The starting design is a 116-residue nanobody, modelled against a bacterial YgjP-like metallopeptidase domain-containing protein. All structures and binding changes here are computed predictions, with nothing measured.

The target sequence: MEIIYKPIRHAYAKITKEGNLQLCIPSRLRDNQKFKEQLLEKGEKLLLRYNKKNHIQSVTDEYVLLFGEQVPLQEVTSSPKKLATELKHILYDYAKPLFDEYSEKLKTPYNELKIRKVTAKWGSCTSDQRMMLNTNLVHLPTRLIQYVIIHEACHLKIKNHSPRFRNLVEIYCPNYKLLRKELRSFILK

The starting nanobody: EVQLVESGGGLVQAGGSLRLSCAASGSIFRIYLVGWYRQAPGKQRVVVASIDPQALTIYSNSVKGRFTISRDNAKNTVYLQMNSLKPEDTAVYYCWLSRFRGRSYWGQGTQVTVSS

Residues are numbered sequentially along each chain, without an antibody numbering scheme. CDR2 supplies much of the contact, with D52 and Q54 hydrogen bonding around the target's T142. From CDR1, R30 forms a salt bridge with the target's E75. Each variant is built on and compared with the best design so far, called the template.

What does Q54R do in CDR2? The glutamine rests on the target's F67 and hydrogen bonds to its backbone and to T142. Predicted affinity falls, and the variant has no reliable docked position. A long, charged arginine probably cannot reproduce those bonds in the same space.

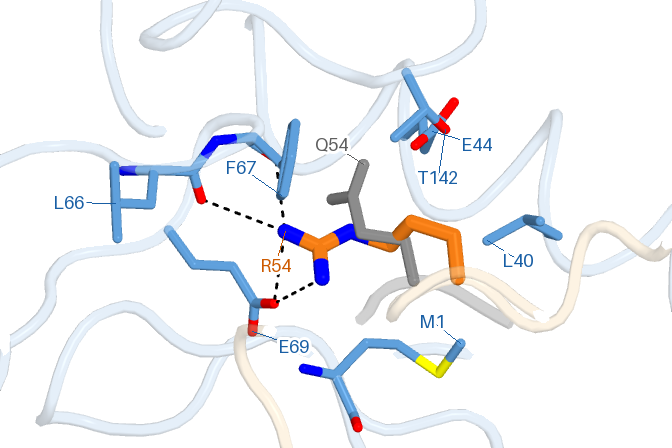
Q54R near the target's F67 and T142, with the old side chain gray, the new one orange and target residues blue. Throughout, dashed lines are the polar contacts of just the one model drawn; the discussion ignores those that don't recur across predictions.

How does I28A/G102M fare? In CDR1, I28 lies against the target's E75, while G102 in CDR3 has no consistent partner. The pair is predicted to be damaging. The nanobody's placement becomes uncertain, and neither change can be blamed individually.

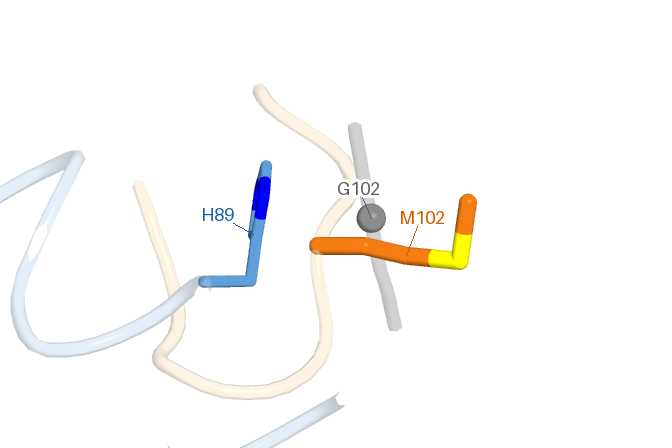
G102M near the target's H89, with the variant overlaid on the template's pose.

What about T57L? This CDR2 threonine makes no lasting contact with the target. The modelled interface deteriorates, leaving no dependable pose. Contacts do not explain this, though the threonine may help shape the loop.

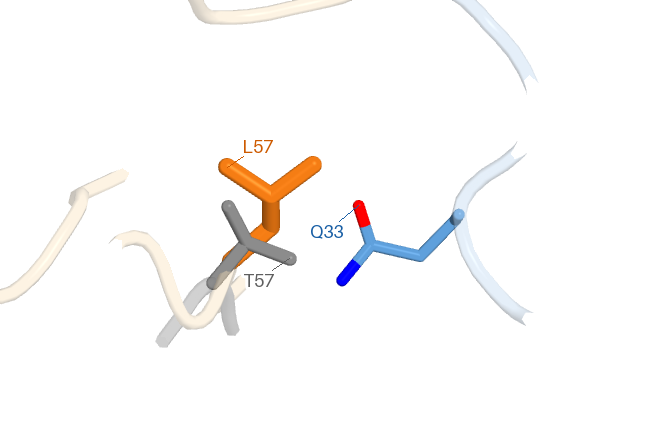
T57L beside the target's Q33.

What happens with I31L/A55L? I31 in CDR1 touches the target's V71, and A55 in CDR2 touches its I3. Predicted affinity rises sharply, and this becomes the template. L31 reaches the target's L66 as well as V71, L55 adds the target's M1, and the nanobody's D52 gains a hydrogen bond to the target's Q146. Both leucines plausibly cover more nonpolar surface, though their contributions cannot be separated here.

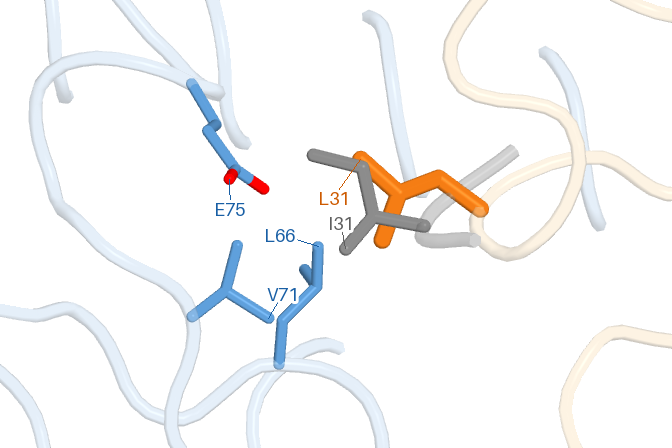
I31L with the target's L66, V71 and E75.

How does the template respond to I58R? This CDR2 isoleucine now sits against the target's Y102. The change is predicted to impair binding. The arginine contacts the target's L98 and Y102, hydrogen bonds to Y102 and forms a salt bridge with E101, but also approaches the positive K105. Elsewhere, the nanobody's I28 and R101 stop packing against the target's E75 and H89. Repulsion and these losses may outweigh the new bonds.

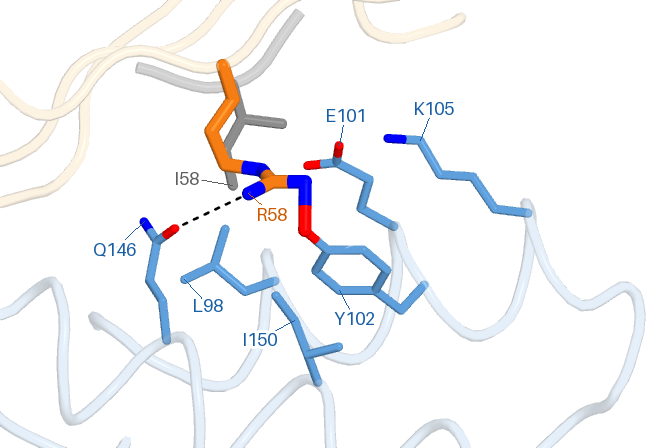
I58R among the target's L98, E101, Y102 and K105.

And I58H, replacing the same contact with the target's Y102? It is predicted to be tolerated, with no clear difference, so the template keeps isoleucine. Histidine touches the target's L98 and Q146 and hydrogen bonds to the latter, while the nanobody's R101 loses its packing on the target's H89. Gains and losses seem to balance, and a mostly neutral ring may sit more easily near the target's K105 than arginine does.

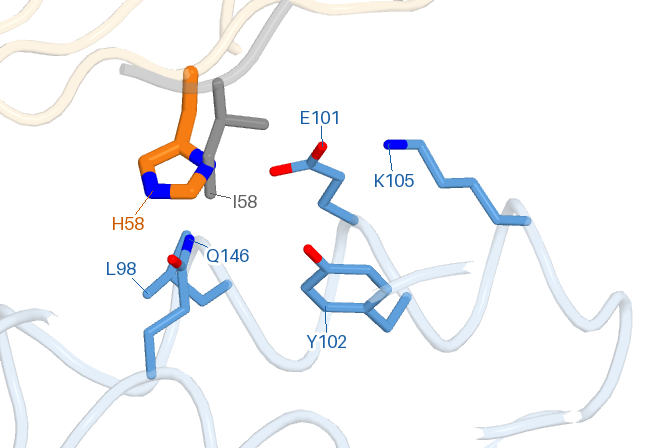
I58H near the target's L98, Y102 and Q146.

What is the effect of L33V? This CDR1 leucine lies on the target's P97 and L98. Predicted affinity decreases. Valine touches the target's Y94 instead, the nanobody's S98 and F100 lose hydrogen bonds to the target's D93, and I28 leaves the target's E75. Leucine's reach likely helps seat the neighboring CDR3.

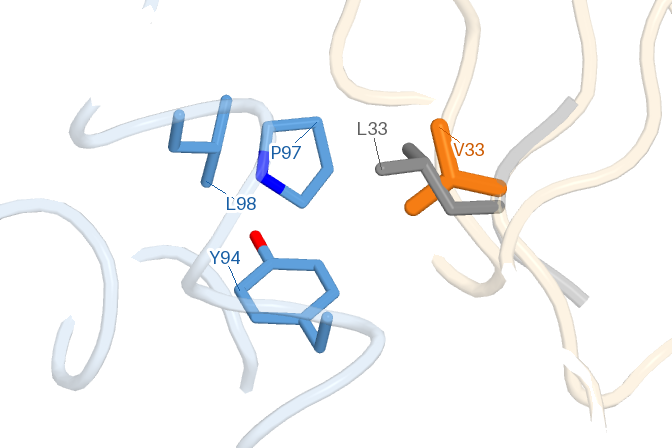
L33V with the target's Y94, P97 and L98.

Where does Y59F/G102L lead? Both positions now hydrogen bond through their backbones, Y59 in CDR2 to the target's K105 and G102 to its D93. Predicted affinity drops steeply, and no convincing pose emerges. CDR3 may need glycine's flexibility, since both variants that replace G102 fare poorly, but each carries a second change that could be responsible.

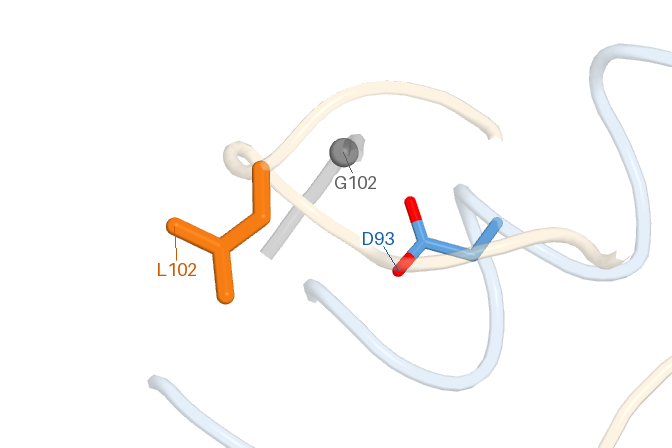
G102L near the target's D93, with the variant superimposed on the template's pose.

What does L33P make of the leucine's contact with the target's P97 and L98? It is predicted to be severely damaging, and the docking becomes unreliable. Proline lacks leucine's reach, as valine does, and probably also strains the nanobody's backbone.

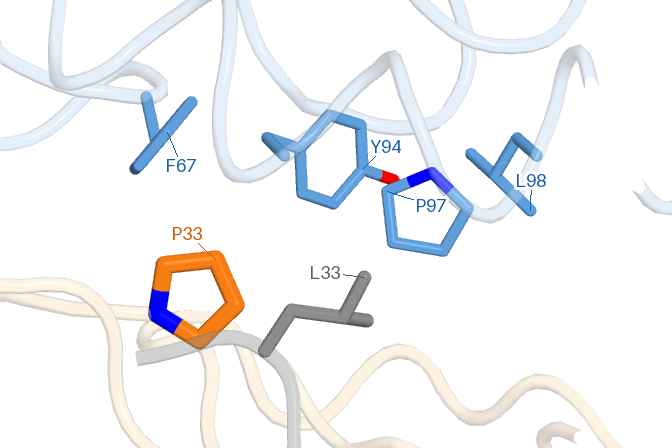
L33P with the target's F67, Y94, P97 and L98.

How does L55G play out? The CDR2 leucine covers the target's M1 and I3. The modelled interface deteriorates badly. Glycine only grazes the target's M1 and L40, and D52 loses its bond to the target's Q146, although T57 gains one to the target's E37. Removing the side chain probably uncovers a nonpolar patch and loosens the loop.

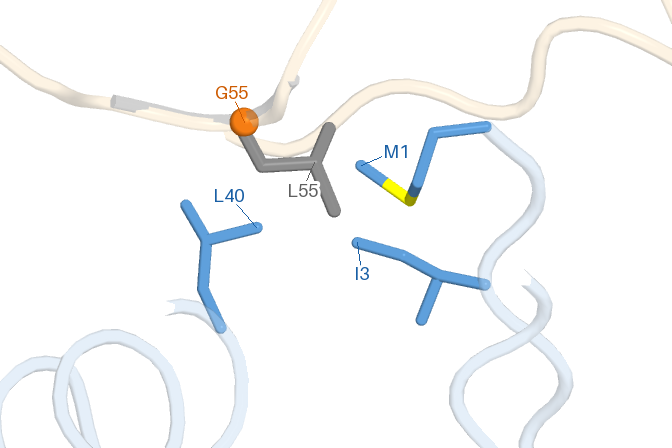
L55G beside the target's M1, I3 and L40.

What follows from Q54D? In this template, the glutamine nestles against the target's M1, F67 and P141, still hydrogen bonding to F67's backbone and to T142. Predicted affinity falls a long way, with no trustworthy pose. Aspartate's side chain cannot donate a hydrogen bond, and its charge may be costly to enclose here.

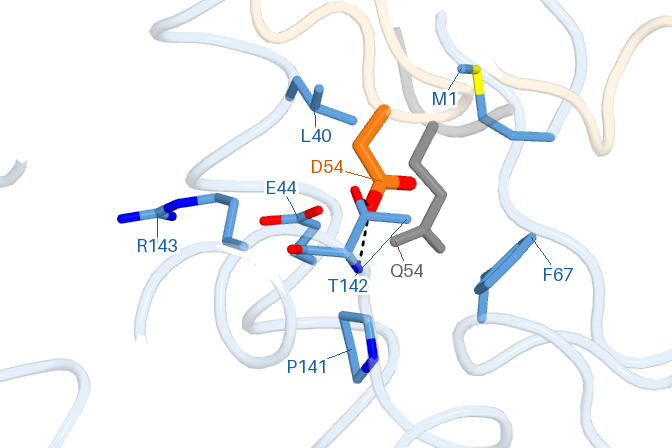
Q54D among the target's M1, F67, P141 and T142.

How does Q54M compare, in place of that glutamine and its bonds to the target's F67 and T142? It is predicted to impair binding greatly, and the nanobody finds no settled position. Methionine is close to glutamine in size but lacks the amide, which suggests that filling the space is not enough.

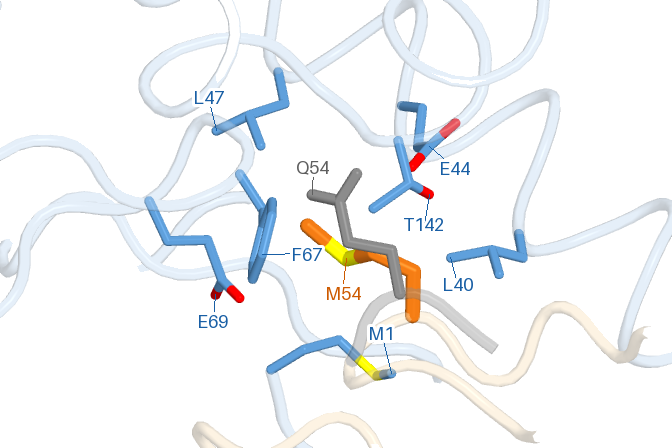
Q54M near the target's M1, F67 and T142.

What about Q54N, at the same contact with the target's F67 and T142? Predicted affinity increases, and the change enters the template. Asparagine keeps the hydrogen bonds to both target backbones and to T142's side chain, while its packing shifts from the target's F67 and P141 to T142, with M1 retained. Alongside arginine, aspartate and methionine, this points to a preference for a neutral amide, with the shorter one perhaps making the same bonds with less strain.

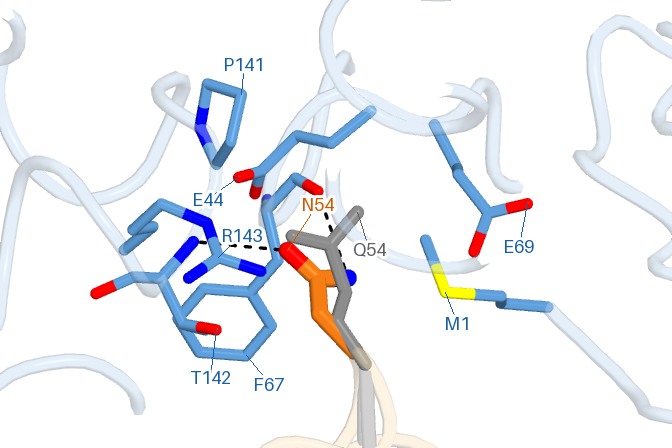
Q54N with the target's M1, F67, P141 and T142.

What does I28D bring to CDR1? The isoleucine by now only brushes the target's E75. The change is predicted to be advantageous and is carried forward. Aspartate has no stable target partner, so contacts do not account for the gain. A polar residue may simply suit this peripheral position.

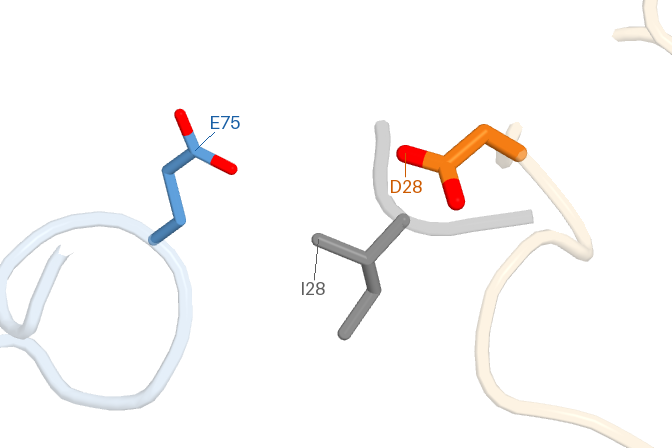
I28D and the target's E75.

How does L55I turn out? The leucine now spans the target's M1, I3 and L40. Predicted affinity decreases steeply, so leucine stays. Isoleucine keeps those partners and adds the target's K36 and a backbone hydrogen bond to Q33, while the nanobody's L56 reaches the target's L40. However, the nanobody's N54, T68 and S98 lose their packing on the target's M1, Q33 and P97, respectively. Branching nearer the backbone may shift how the whole nanobody sits.

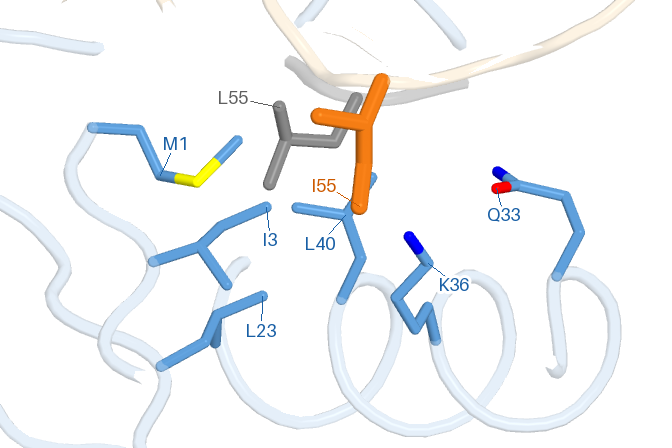
L55I among the target's M1, I3, Q33, K36 and L40.

The best design overall carries I28D/I31L/Q54N/A55L, with a confidently modelled interface and predicted affinity far above that of the start.

Its sequence: EVQLVESGGGLVQAGGSLRLSCAASGSDFRLYLVGWYRQAPGKQRVVVASIDPNLLTIYSNSVKGRFTISRDNAKNTVYLQMNSLKPEDTAVYYCWLSRFRGRSYWGQGTQVTVSS

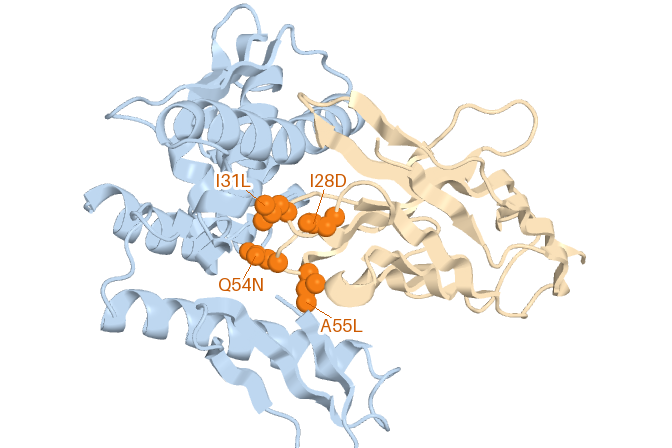
The final complex, with the target pale blue, the nanobody pale orange and side chains that differ from the start as orange spheres.

Against this target, the predictions favor a compact polar center flanked by leucines. In the nanobody's CDR2, D52 bonds to the target's Y94, T142 and Q146, and position 54 does best with a short neutral amide facing the target's F67 and T142. Leucine suits position 55 against the target's M1, I3 and L40, and position 33 against its P97 and L98. L31, which arrived together with L55, meets the target's L66. The nanobody's R30 pairs with the target's E75, CDR3 holds the target's D93 through several hydrogen bonds, and aspartate is favored at peripheral position 28.

The predictions argue against arginine, aspartate or methionine at nanobody position 54, glycine or isoleucine at 55, valine or proline at 33, leucine at 57 and arginine at 58. Replacing the nanobody's G102 also looks risky, though it was never tried alone. A change that adds local contacts can still lower predicted affinity, so it is worth checking what the rest of the interface gives up.